Student: How does a binder cover a site that mixes aromatic and aliphatic side chains with charged ones? Oily surfaces favor burial, while charges need water or a partner. Here the target is a SnoaL-like protein from Roseateles, and the binder is a nanobody.

Target: MMKPISQTDRHVEVVQRYLSRLEASDVEAITALFSPKAKIYSPFLGWMDPRPFFIKVREASGQSRIETLDILVSAHGGPRAIAYFIYHWQLKDGGDVHFNCVDVFDFDADGLIDCMTIMYDTHPVRAQVGSKYG

Starting binder: QVQLVESGGGSAQPGGSLRLSCAVSGSRSHIIALGWFRQAPGKQRELVARIFSIFGTTNYADSVKGRFTISRDNGWNTVYLQSNSLKPEDSAVYYCNVWILGAGESGADSYWGQGTQVTVSS

Tutor: We can take that question through a series of swaps, comparing each step with the reference, the best design so far. Every structure, gain, loss and neutral effect here is a computational estimate, not a measurement. Numbering runs sequentially along each chain, without an antibody scheme.

Student: What do S29T and E105M together do to the interaction?

Tutor: Nothing notable; it is predicted to hold. In the binder's CDR1, Thr29 keeps serine's backbone hydrogen bond to target Lys56. In CDR3, Met105 gives up glutamate's salt bridge to target Arg51 but touches Pro52 as well as Ile55. New packing may offset the lost charge pair. The reference stays.

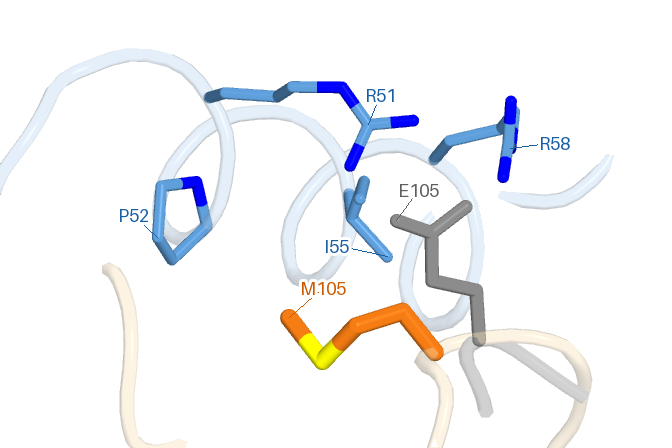
E105M beside target Arg51, Pro52, Ile55 and Arg58, with the old side chain gray, the new one orange and target residues blue. Here and below, any dashes link polar atoms that lie close in one sampled model; only those that persist from model to model count as bonds in the text.

Student: Say we put F52V and A108G into the binder. Gain, loss or no real change?

Tutor: A large predicted loss, with no reliable binding arrangement. Binder Phe52, in CDR2, lies against target Ala60, Trp89, Leu91 and Val97, a patch valine is probably too small to cover. Binder Ala108 only grazes target Glu59, so I suspect the missing ring, though the swaps aren't separated.

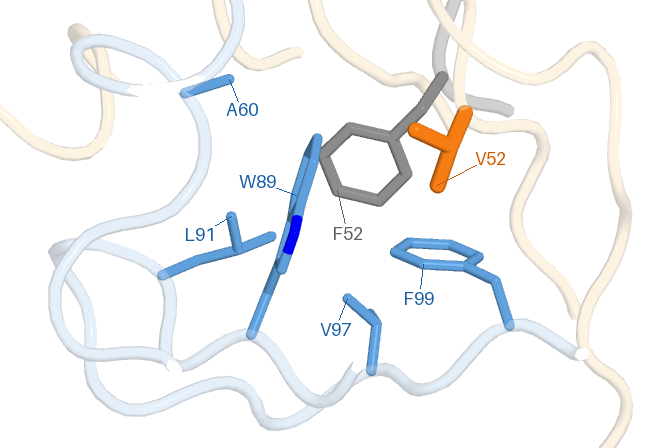
F52V among target Ala60, Trp89, Leu91, Val97 and Phe99.

Student: What's the verdict on T57E?

Tutor: Very unfavorable: predicted binding is much weaker, and the model finds no convincing complex. Binder Thr57, in CDR2, rests on target Phe99. Glutamate brings a longer, charged side chain to that nonpolar surface, where shedding its water is likely to be costly.

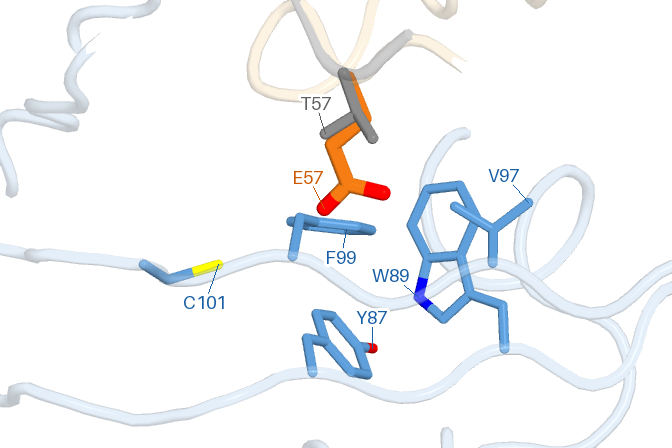
T57E laid onto the reference pose, near target Trp89, Val97 and Phe99.

Student: Will the target be bound less tightly after I54Y?

Tutor: Yes, far less tightly in the prediction, with the binder's placement uncertain. Its Ile54, in CDR2, nestles against Phe53, Lys56 and Val57 on a target helix and makes a backbone hydrogen bond to target Ser42. A broad, rigid ring may not fit that space.

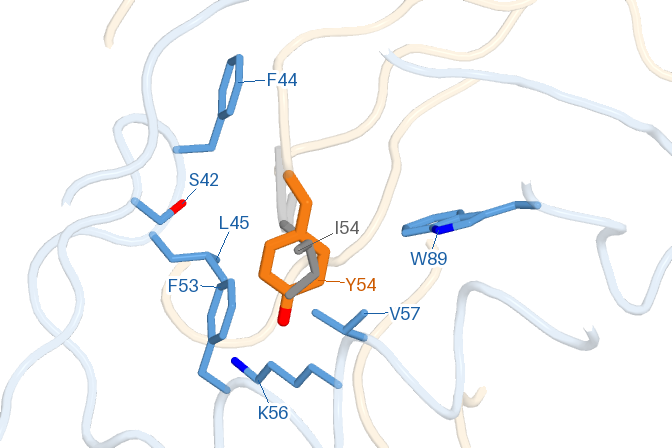
I54Y near target Ser42, Phe53, Lys56 and Val57.

Student: Does binding get worse or better with S53N and F55I?

Tutor: Much worse, most likely; no dependable pose is predicted. Binder Ser53 touches target Leu45. Binder Phe55, also in CDR2, reaches into a pocket of target Phe53, Val57, Tyr87, Trp89, Phe99, Cys101 and Ile118, with a backbone hydrogen bond to Tyr120. Isoleucine probably underfills it, although asparagine could also crowd its own spot.

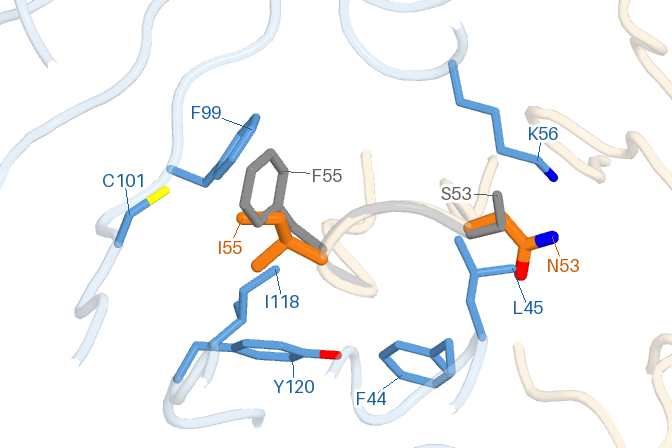
F55I and S53N laid onto the reference pose, near target Phe44, Leu45, Phe99, Ile118 and Tyr120.

Student: Is T57D with E105G a favorable change?

Tutor: No, it is predicted to be strongly unfavorable, and the complex is poorly defined. Aspartate again puts a charge where the binder meets target Phe99, while glycine removes the side chain that pairs with target Arg51. Since T57E alone does similar damage, the acid could be explanation enough.

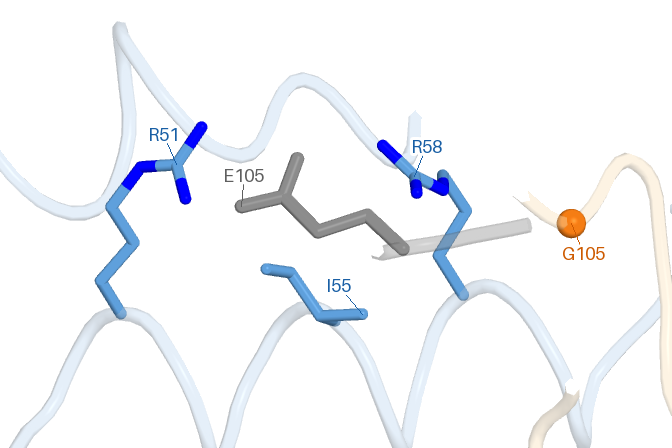
E105G laid onto the reference pose, beside target Arg51, Ile55 and Arg58.

Student: What do F52L and S53L do to the interaction?

Tutor: They loosen it greatly in the model, leaving no trustworthy arrangement. Leucine keeps binder position 52 greasy but lacks the flat face that meets target Trp89 and Leu91. At position 53 it adds bulk against target Leu45. Either could be responsible, so hydrophobicity alone seems insufficient.

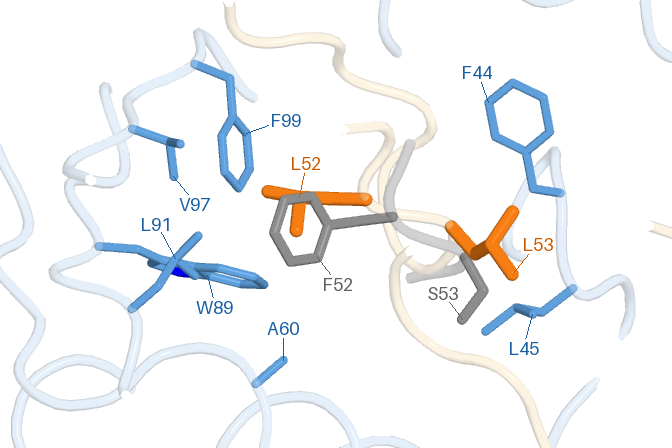
F52L and S53L near target Phe44, Leu45, Trp89 and Leu91.

Student: Say we introduce A33S and F55D. Gain, loss or neither?

Tutor: A heavy predicted loss, without a credible pose. Binder Ala33, in CDR1, has no consistent contact with the target. The likelier cause is aspartate at 55, which replaces the pocket-filling ring with a small charged group among nonpolar walls.

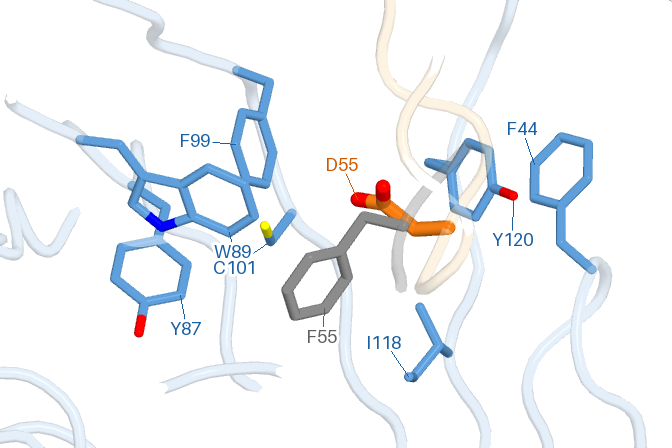
F55D laid onto the reference pose, among target Tyr87, Trp89, Phe99 and Ile118.

Student: What's the verdict on H30N?

Tutor: Favorable: predicted binding improves, and this becomes the reference. Histidine and asparagine at this CDR1 position both just brush target Lys56. Elsewhere, binder Glu105 gains a backbone hydrogen bond with target Arg58, and binder Phe55 loses touch with target Trp89. The local contacts don't explain the gain.

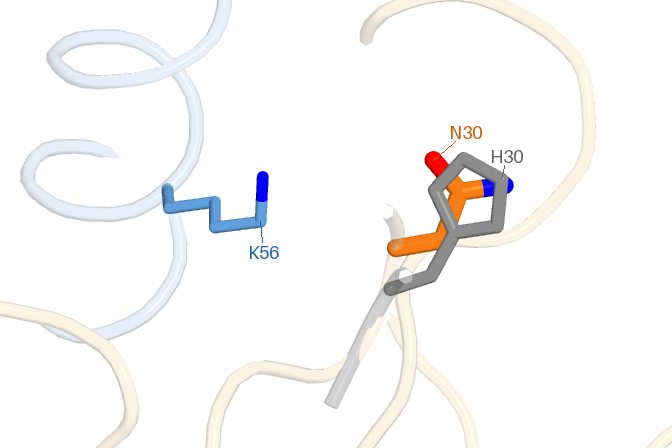
H30N beside target Lys56.

Student: Will the target be bound less tightly after L34Y?

Tutor: No, about equally tightly, by the prediction. Binder Leu34, in CDR1, skims target Phe44, and tyrosine makes no lasting contact. CDR2 contacts shuffle: binder Ile54, for instance, picks up target Leu45 and a backbone hydrogen bond to Tyr120 but leaves Trp89. The changes seem to cancel, and we keep leucine.

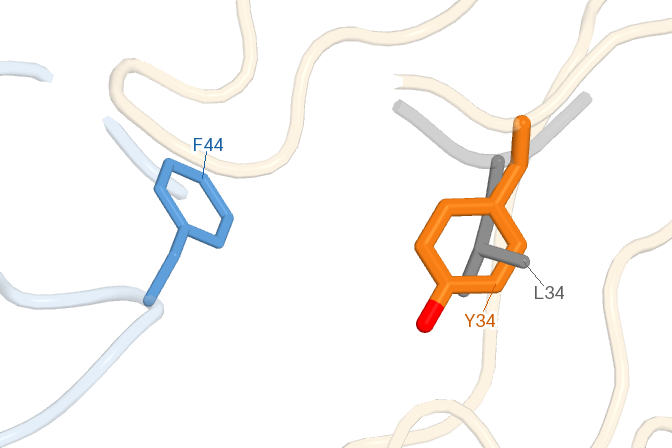
L34Y near target Phe44.

Student: Does binding get worse or better with I54M and F55Y?

Tutor: Better, the model suggests, and both enter the reference. Binder Met54 keeps target Phe53, Lys56 and Val57, gives up Trp89 and restores the backbone hydrogen bond to Ser42. Binder Tyr55 keeps the ring's pocket contacts and regains target Trp89 and Cys101. Flexible methionine may fit where tyrosine at 54 does not, while position 55 stays aromatic. Neither swap can take the credit alone.

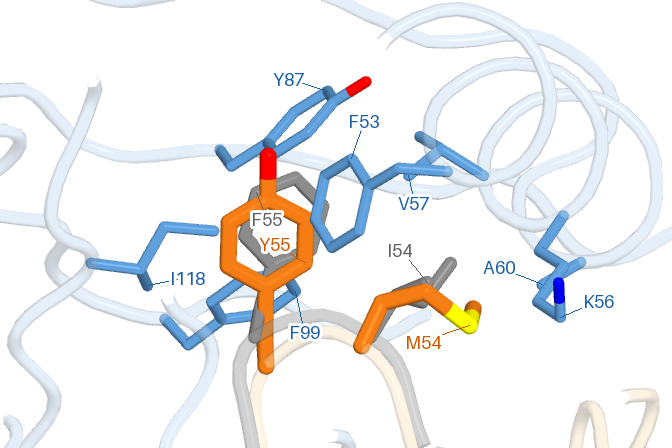
F55Y and I54M among target Phe53, Lys56, Val57, Tyr87, Phe99 and Ile118.

Student: Is T58N with S106Y a favorable change?

Tutor: No, the prediction is sharply unfavorable, with no settled placement. Binder Thr58, in CDR2, hardly meets target Val97, and binder Ser106, in CDR3, hardly meets target Glu59. Such faint contacts don't explain the loss; crowding by tyrosine or a changed loop shape is only a guess.

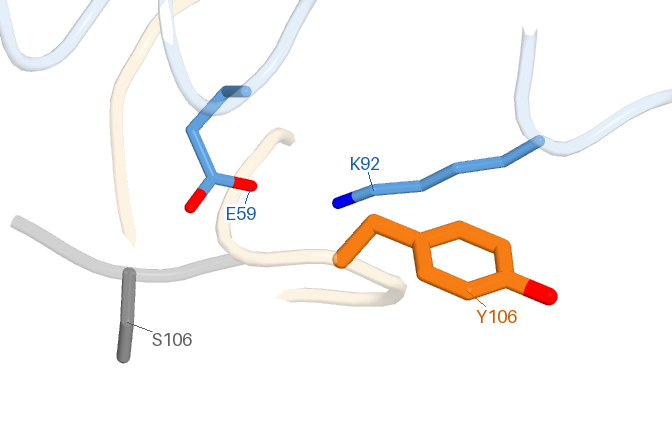
S106Y laid onto the reference pose, near target Glu59 and Lys92.

Student: What does F52D do to the interaction?

Tutor: It is predicted to loosen it severely, and no clear complex emerges. This time the binder's Phe52 changes alone. Aspartate removes the ring from target Ala60, Trp89 and Leu91 and offers a charge instead. Taken with the valine and leucine variants, this suggests that the patch needs a large aromatic face.

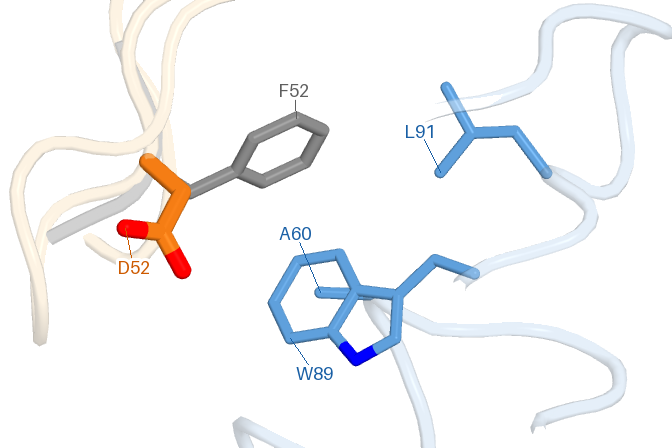
F52D laid onto the reference pose, against target Ala60, Trp89 and Leu91.

Student: Say we make I100Q and E105G. Gain, loss or no real change?

Tutor: A predicted gain, and both are carried forward. Binder position 100, in CDR3, has no stable target contact before or after. Gly105 loses the links to target Arg51 and Arg58 and only grazes Ile55. Binder Leu101 gains target Lys56, while binder Gly107 loses a backbone hydrogen bond to target Glu59. The contacts don't account for the gain, though the loop may settle differently. The Arg51 salt bridge looks dispensable, which points further to T57D in the earlier pairing with E105G.

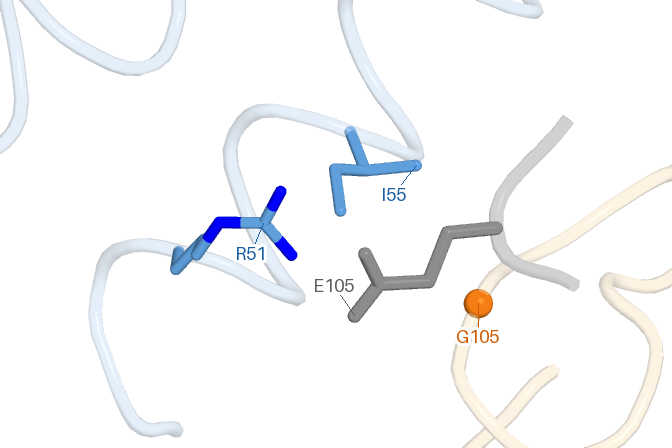
E105G beside target Arg51 and Ile55.

Student: What's the verdict on R50V?

Tutor: Very unfavorable, with much weaker predicted binding. Binder Arg50, in CDR2, forms a salt bridge with Asp93 in a target loop. Valine is short and neutral and makes no persistent contact. This charge pair appears to matter, unlike the one with target Arg51.

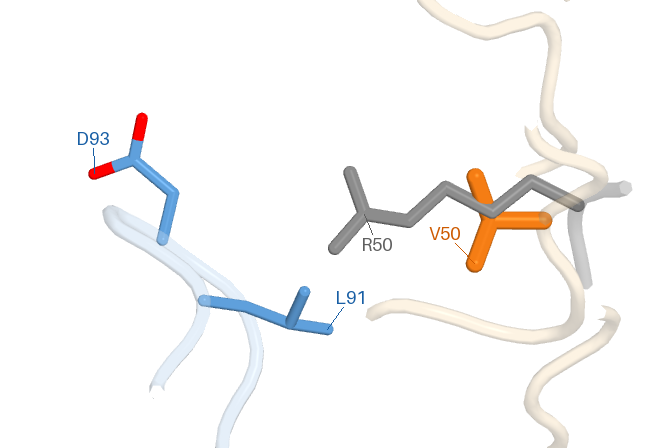
R50V near target Leu91 and Asp93.

Student: Will the target be bound less tightly after L34F and L101Q?

Tutor: Yes, much less tightly in the model, which cannot place the binder with confidence. In the reference, binder Leu34 sits against target Phe44, and binder Leu101 against target Ile55 and Lys56. Tyrosine at 34 is tolerated in an earlier reference, so I lean toward polar glutamine spoiling the packing at 101, but this pair cannot prove it.

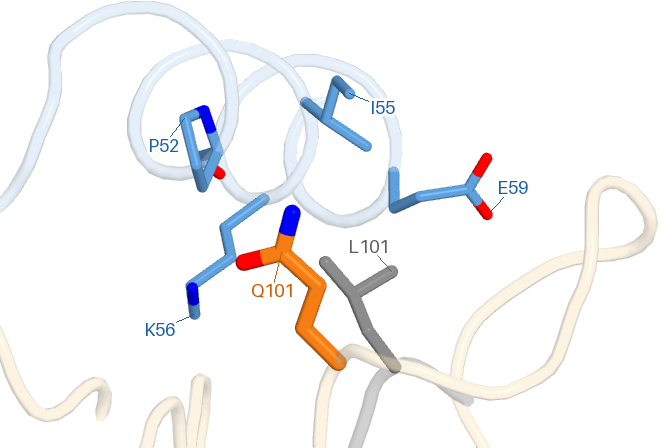
L101Q laid onto the reference pose, near target Pro52, Ile55, Lys56 and Glu59.

Student: Which design comes out best overall?

Tutor: The one carrying H30N, I54M, F55Y, I100Q and E105G. It is predicted to bind far better than the start, with a confidently modelled interface.

Final binder: QVQLVESGGGSAQPGGSLRLSCAVSGSRSNIIALGWFRQAPGKQRELVARIFSMYGTTNYADSVKGRFTISRDNGWNTVYLQSNSLKPEDSAVYYCNVWQLGAGGSGADSYWGQGTQVTVSS

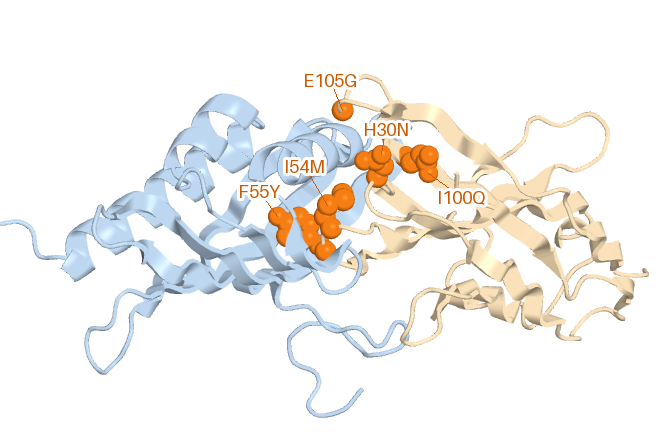
The final complex, with the target pale blue, the binder pale orange and side chains that differ from the start as orange spheres.

Student: So what does this target want from a binder?

Tutor: The predictions favor a close-fitting CDR2. Binder position 55 wants an aromatic ring in the pocket lined by target Phe53, Tyr87, Trp89 and Phe99, and position 52 wants phenylalanine against target Ala60, Trp89 and Leu91. Position 54 suits isoleucine or methionine against the target helix, with the best result from methionine alongside Tyr55. Position 57 favors small, neutral threonine, and Arg50 supplies the partner for target Asp93.

Around that core, the predictions favor asparagine at binder position 30 and glutamine at 100 together with glycine at 105, for reasons the contacts leave open. Keeping the binder's Ser53 and Leu101 is prudent, although their replacements appear only in pairs. They disfavor acids at 52, 55 or 57, smaller aliphatic side chains in place of the two rings, tyrosine at 54, and losing the salt bridge to target Asp93.